A proline set within a helix marks the binding site on this target, a four helix bundle protein from Flavobacteriaceae. Around it lie leucines and aromatic rings, bordered by polar and charged side chains.

The target sequence: MNAYQLPVYKKALEIFKISSAVSSYFSDNRHVIEMELSSVPAHNYAGRLVTESLQLAPGIAGVMTARTKELQLKRIEKIRKAAKRIKSNCRNIEITGIKETEFLDLLRREILHFEHLISDWIHQNQKN

The starting design, a 64-residue minibinder: MTEEEKLEERLKKLFKEEKVDNKTASVIIHQVLIAKEIDPDATIDEGVEMAKIVVKIAKEIAAQ

Here is the predicted structure of the unmutated complex.
Amino acid sequence: MNAYQLPVYKKALEIFKISSAVSSYFSDNRHVIEMELSSVPAHNYAGRLVTESLQLAPGIAGVMTARTKELQLKRIEKIRKAAKRIKSNCRNIEITGIKETEFLDLLRREILHFEHLISDWIHQNQKN
Amino acid sequence: MTEEEKLEERLKKLFKEEKVDNKTASVIIHQVLIAKEIDPDATIDEGVEMAKIVVKIAKEIAAQ
Repeated sequence: MNAYQLPVYKKALEIFKISSAVSSYFSDNRHVIEMELSSVPAHNYAGRLVTESLQLAPGIAGVMTARTKELQLKRIEKIRKAAKRIKSNCRNIEITGIKETEFLDLLRREILHFEHLISDWIHQNQKN
Repeated sequence: MTEEEKLEERLKKLFKEEKVDNKTASVIIHQVLIAKEIDPDATIDEGVEMAKIVVKIAKEIAAQ
């Protein structure tokens, strides 16, 4: 089974698309790397949201290529930590006082679903 | 040639073949280098694979 067909991988792609939509709300035609370097907190958080969510799908692919169970679990834990940082970044963006939170609410719900899919995947993979 | 130089050379070849713009390429290089630093067990091939995935995602977003 390749990583591209896993539900958790597909959810990671959805999370990145939503993160990109959130970031575009703040972008004012800035590229994501310019936003991550910005001294304006909202722009910095939006840039980080995109760059951190970008690592989820490749991280999942890295779990599938891990040669040992120990490495596999180590990489899965890094994905869980990345999901937590994305949630924290959503909160940071919200604290900056934006009024339009619909995409942030959607993103938080998708991250929760992602965490469930990660747990199911680990459970199934460790049993087999 | 260092491991990082080998990785960078392979990434530059990928970006040329896929016609990735310079700003996007910079983000991808940054992401791959961070991932390799955090995961010292990551191989050059795994770094290139990460870059291929990110290029694919970037193209899907641009097509919308």

Every structure and binding effect here comes from prediction, and nothing has been measured. Each variant makes substitutions in the binder and is compared with the baseline, the best design so far.

## D41V and I53Y

Binder D41 touches target L71 and pairs with K74, while binder I53 rests on target Y4 and P58. What happens with valine and tyrosine in their places? Computed binding drops sharply, and no reliable pose emerges. A lost salt bridge or an oversized ring could be responsible.

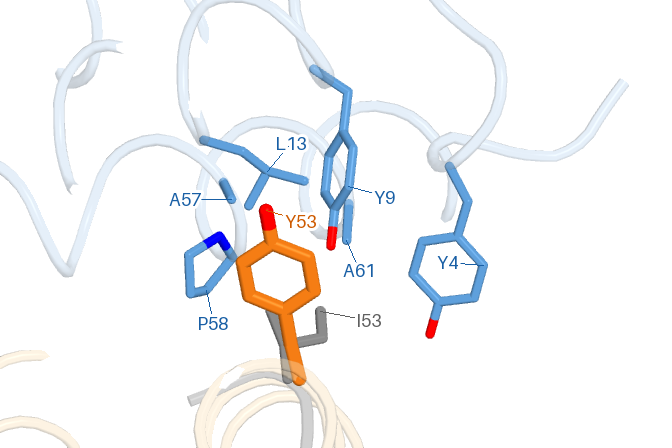
I53Y laid onto the baseline pose near target Y4 and P58, with the old side chain gray, the new one orange and target residues blue. These views use one predicted model apiece and draw its polar contacts as dashes; the text goes by what most predictions agree on, which may be fewer bonds.

## Q31A

Binder Q31 lies against target Q55 and hydrogen bonds to it. Can alanine stand in? The variant ranks worse, and its placement is uncertain. A methyl group probably lacks the reach and polarity needed here.

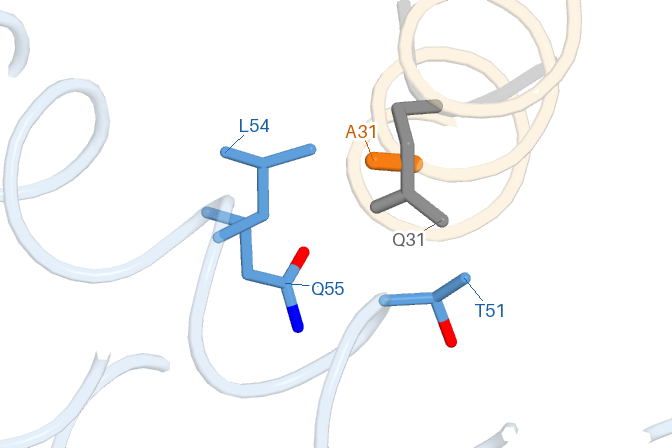
Q31A beside target T51, L54 and Q55.

## V27Y and K56I

Binder V27 touches target I33, and binder K56 grazes target Y4. What do tyrosine and isoleucine bring? Computed binding is essentially unchanged, so the baseline stays. The tyrosine reaches target H31, V32, I33 and L54 and hydrogen bonds to T51, while the isoleucine finds no lasting partner. Binder Q31 loses its packing against target Q55, perhaps offsetting the gains.

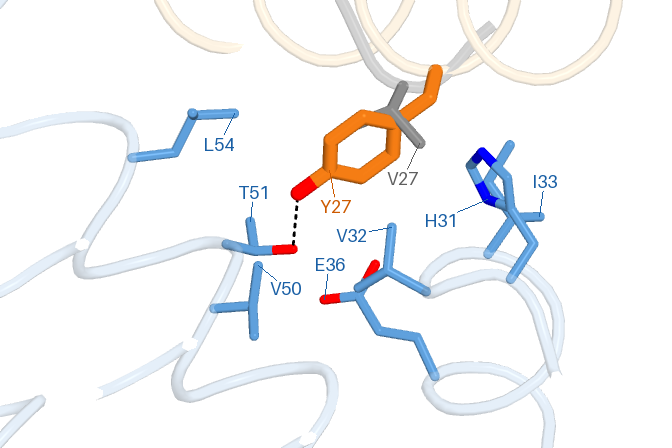
V27Y among target H31, V32, I33, T51 and L54.

## I57W

Binder I57 nestles among target L13, F16 and L54. How does tryptophan suit this hydrophobic patch? It is predicted to destabilize the complex. No dependable pose results, possibly because the rigid indole needs more room than the patch offers.

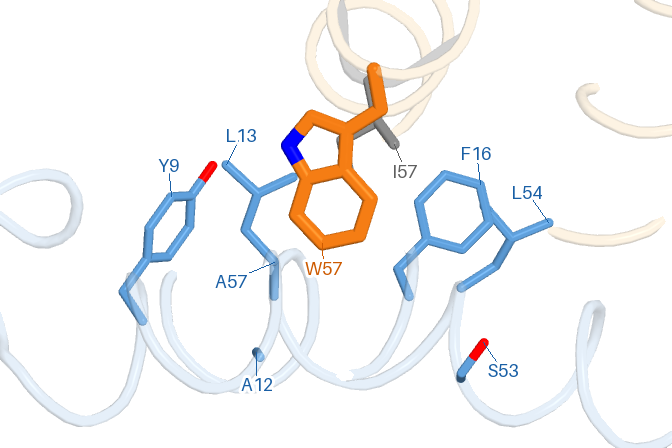
I57W with target L13, F16 and L54.

## Q31K and K56Q

What if binder Q31, the partner of target Q55, trades side chains with binder K56, which brushes target Y4? Computed binding goes down, leaving the pose unresolved. Lysine may be a poor substitute for an amide that both donates and accepts hydrogen bonds, though either substitution could matter.

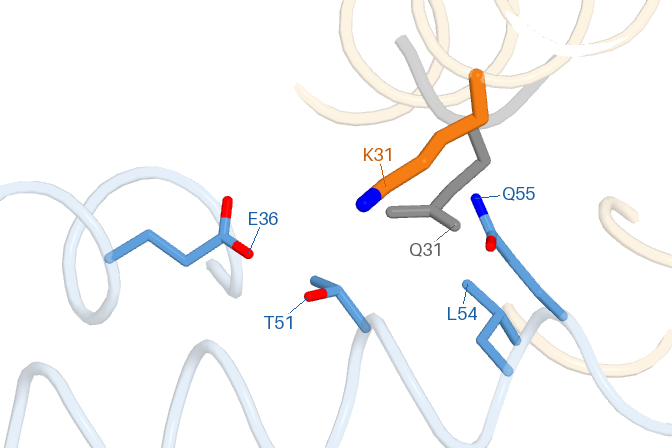
Q31K near target E36, T51 and Q55.

## Q31R and D41N

Binder Q31 hydrogen bonds to target Q55, and binder D41 pairs with target K74. How do arginine and asparagine compare? This variant ranks far worse and cannot be placed with confidence. Enlarging one side chain and neutralizing the other may disrupt both polar links.

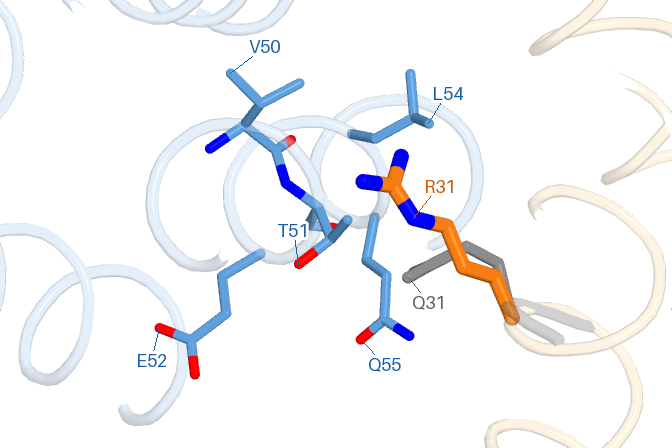
Q31R laid onto the baseline pose near target E52 and Q55.

## E46P

In the binder's third helix, E46 hydrogen bonds to target T65 and forms a salt bridge with R75. What does proline do here? The prediction is a strongly destabilized complex with no clear pose. Proline can make neither side-chain interaction and, lacking a backbone NH, probably disturbs the helix too.

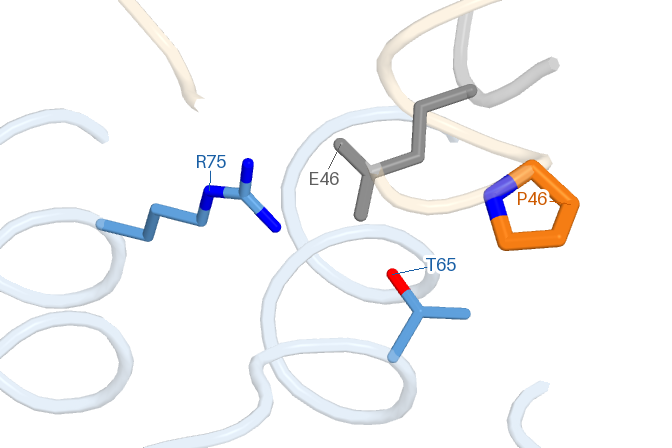
E46P overlaid on the baseline pose beside target T65 and R75.

## I53R

Can arginine take over from binder I53 against target Y4 and P58? Computed binding falls steeply, and the model settles on no arrangement. A likely cause is the cost of burying a charge against a largely nonpolar surface.

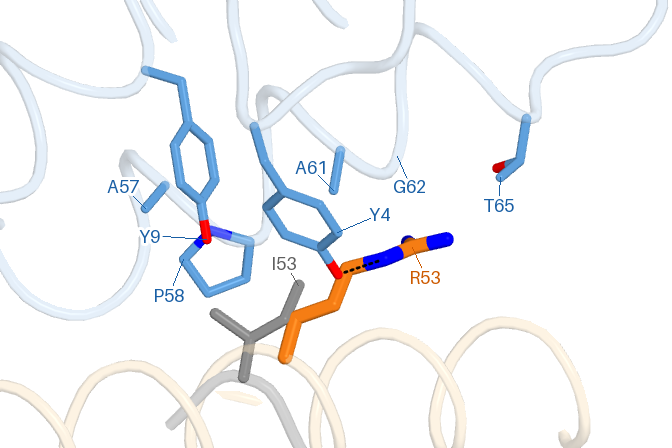
I53R near target Y4, Y9 and P58.

## V27M and I61E

Binder V27 meets target I33, while binder I61 lies against target F16 and K17. How do methionine and glutamate fare? The pair ranks worse, without a trustworthy pose. Glutamate might attract the lysine but probably suits the phenylalanine poorly; methionine's share is unknown.

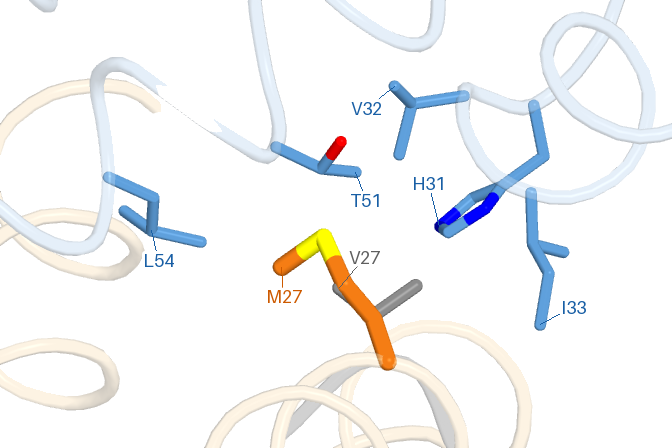
V27M laid onto the baseline pose near target H31, V32 and I33.

## Q31Y and V54M

Binder Q31 and V54 contact target Q55 and L54, respectively. What comes of enlarging both? Computed binding declines. Methionine now reaches target P58 as well, but tyrosine touches Q55 without the hydrogen bond, and binder I38 loses its backbone hydrogen bond to target K78. The extra packing apparently cannot repay those losses.

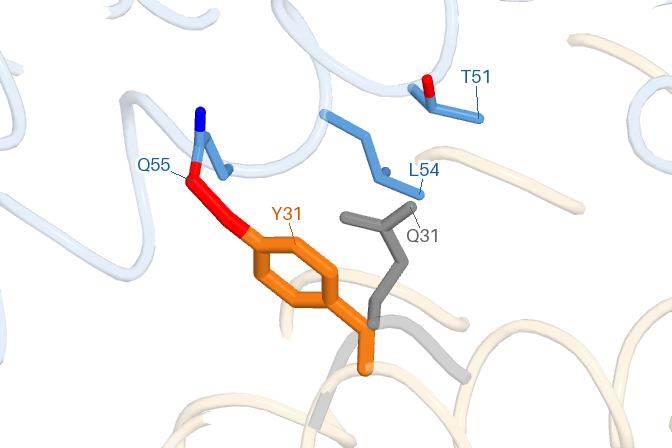
Q31Y beside target T51, L54 and Q55.

## V27N and Q31Y

What if that tyrosine, facing target Q55, comes with asparagine in place of binder V27, which touches target I33? The variant ranks far worse, and its contacts cannot be assigned reliably. Putting a polar group against isoleucine may compound the loss of glutamine.

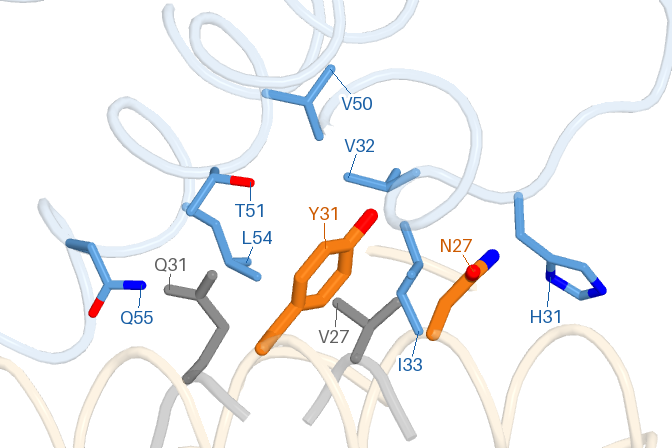
V27N and Q31Y with target I33, L54 and Q55.

## Q31K and E49D

Binder Q31 and E49 hydrogen bond to target Q55 and Y4, respectively. Can lysine and aspartate fill those roles? Together they are predicted to destabilize the complex, and the pose is uncertain. Lysine again removes the amide, and the shorter aspartate may not reach the tyrosine.

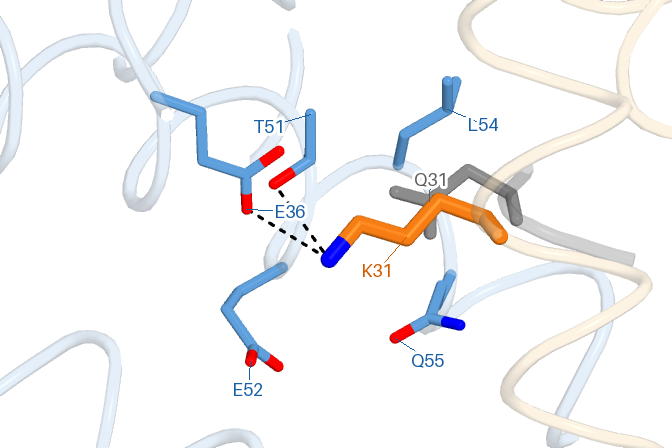
Q31K near target E52, L54 and Q55.

## A42K and M50H

A42, in a binder loop, skims target R75, and binder M50 leans on target P58. What follows from lysine and histidine? Computed binding goes up, making this the new baseline. Lysine still only skims the arginine, histidine keeps the proline contact, and binder V27 gains target V32. A flat ring may suit proline, but these contacts do not clearly explain the gain.

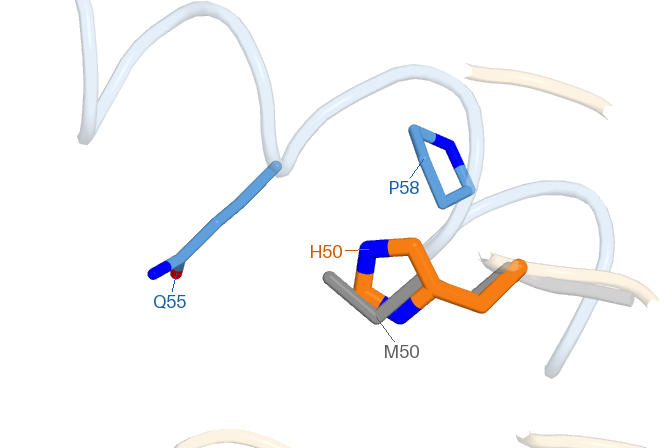
M50H beside target Q55 and P58.

## D39W and H50K

Binder D39 forms a salt bridge with target R75, and binder H50 sits against target P58. How do tryptophan and lysine perform? They rank far worse, yielding no convincing pose. Bulk in the loop or a charge against the proline could each be at fault.

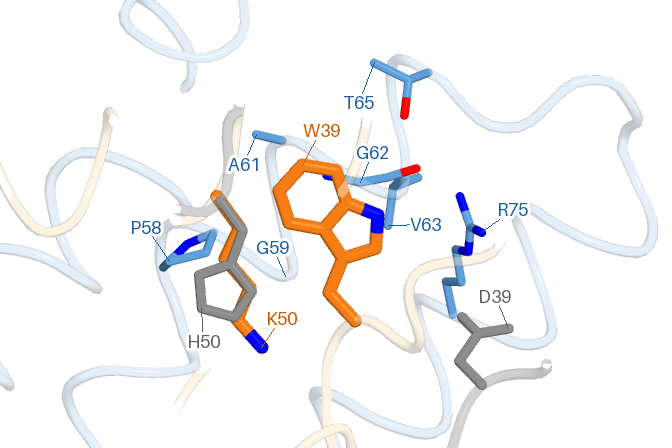
D39W and H50K overlaid on the baseline pose near target P58 and R75.

## D39N

What if binder D39, paired with target R75, becomes the similarly sized but neutral asparagine? Computed binding rises sharply, and the substitution joins the baseline. Asparagine only brushes target R75 and K78, but binder D41 now pairs with R75. Binder I34 gains target Q55, while binder V27 loses target V32. Removing one of the loop's neighboring negative charges may let the other settle against the arginine.

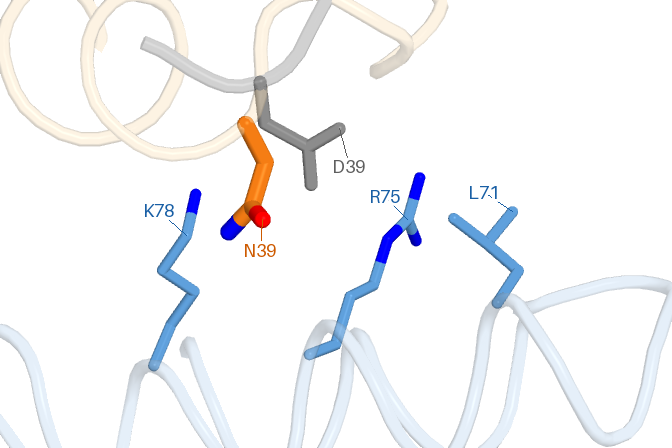
D39N with target L71, R75 and K78.

## I38R and A58L

Binder I38 touches target K78 and makes a backbone hydrogen bond to it, while binder A58 has no consistent contact. What do arginine and leucine change? They are predicted to stabilize the complex, and both carry forward. Arginine keeps the backbone bond and pairs with target E52, despite the like charge of R85 nearby. Leucine reaches target F16, and binder I57 and I61 pick up target P58 and K17, respectively. The salt bridge, the fuller packing or both may account for the gain.

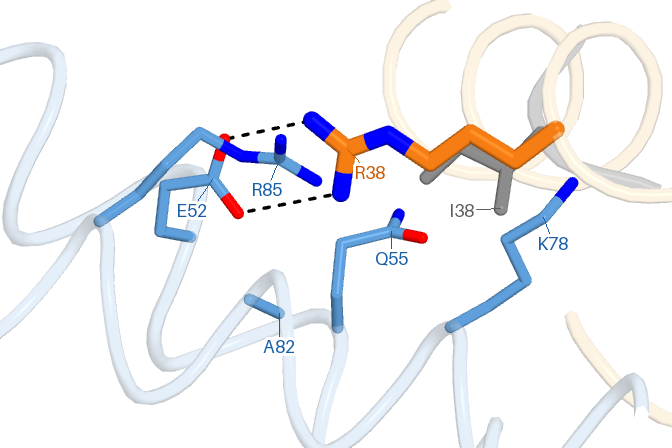
I38R among target E52, K78 and R85.

## R38W and E46L

Binder R38 pairs with target E52, and binder E46 engages target T65 and R75. Can hydrophobic side chains serve instead? Computed binding goes down steeply. Tryptophan lies against target Q55, K78 and A82, leucine touches T65, and binder K42 meets target R75. Both salt bridges and the hydrogen bonds at these positions are gone, and packing seems a poor replacement on this charged surface.

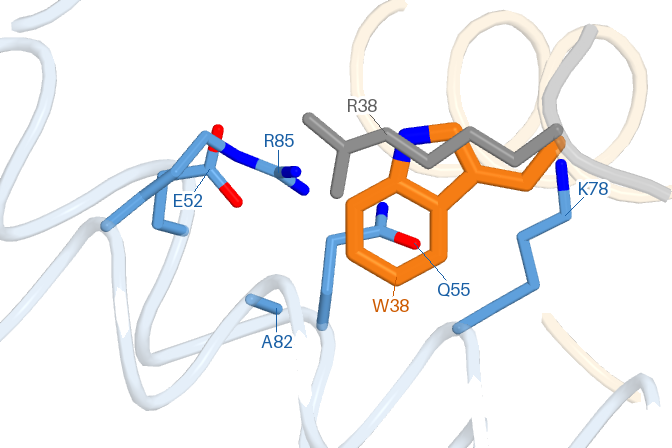
R38W near target Q55, K78 and A82.

## The resulting design

The best design carries I38R, D39N, A42K, M50H and A58L, and ranks far better than the start, with a confidently predicted interface.

Its sequence: MTEEEKLEERLKKLFKEEKVDNKTASVIIHQVLIAKERNPDKTIDEGVEHAKIVVKILKEIAAQ

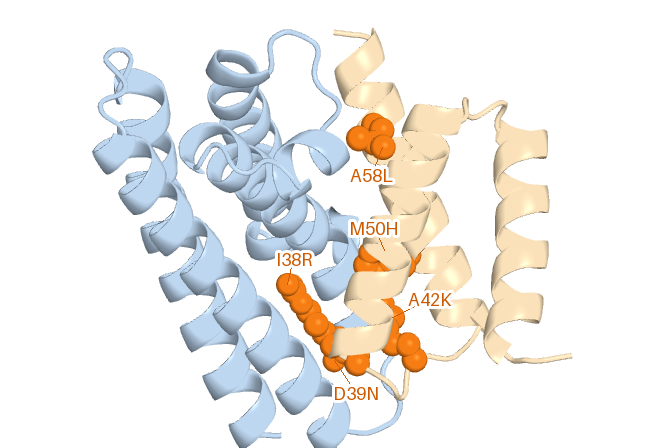
The final complex, with the target pale blue, the binder pale orange and side chains that differ from the start as orange spheres.

## What this target wants

The predictions favor aliphatic side chains along the binder's third helix, where I53, V54, I57, L58 and I61 cover the target surface formed by Y4, L13, F16, L54 and P58. Binder H50 also rests on the proline, although it and L58 each arrive with a second substitution, so neither earns sole credit.

Around that patch, the models prefer matched polar partners: binder Q31 with target Q55, binder E46 with target T65 and R75, binder D41 with target R75, and binder R38 with target E52. At binder position 39, neutral asparagine is favored over aspartate, even at the cost of a salt bridge.

The predictions argue against arginine at binder position 53, tryptophan at 57 and proline at 46, and against making 38 and 46 hydrophobic together. They also favor keeping binder Q31, since every variant that replaces it ranks worse.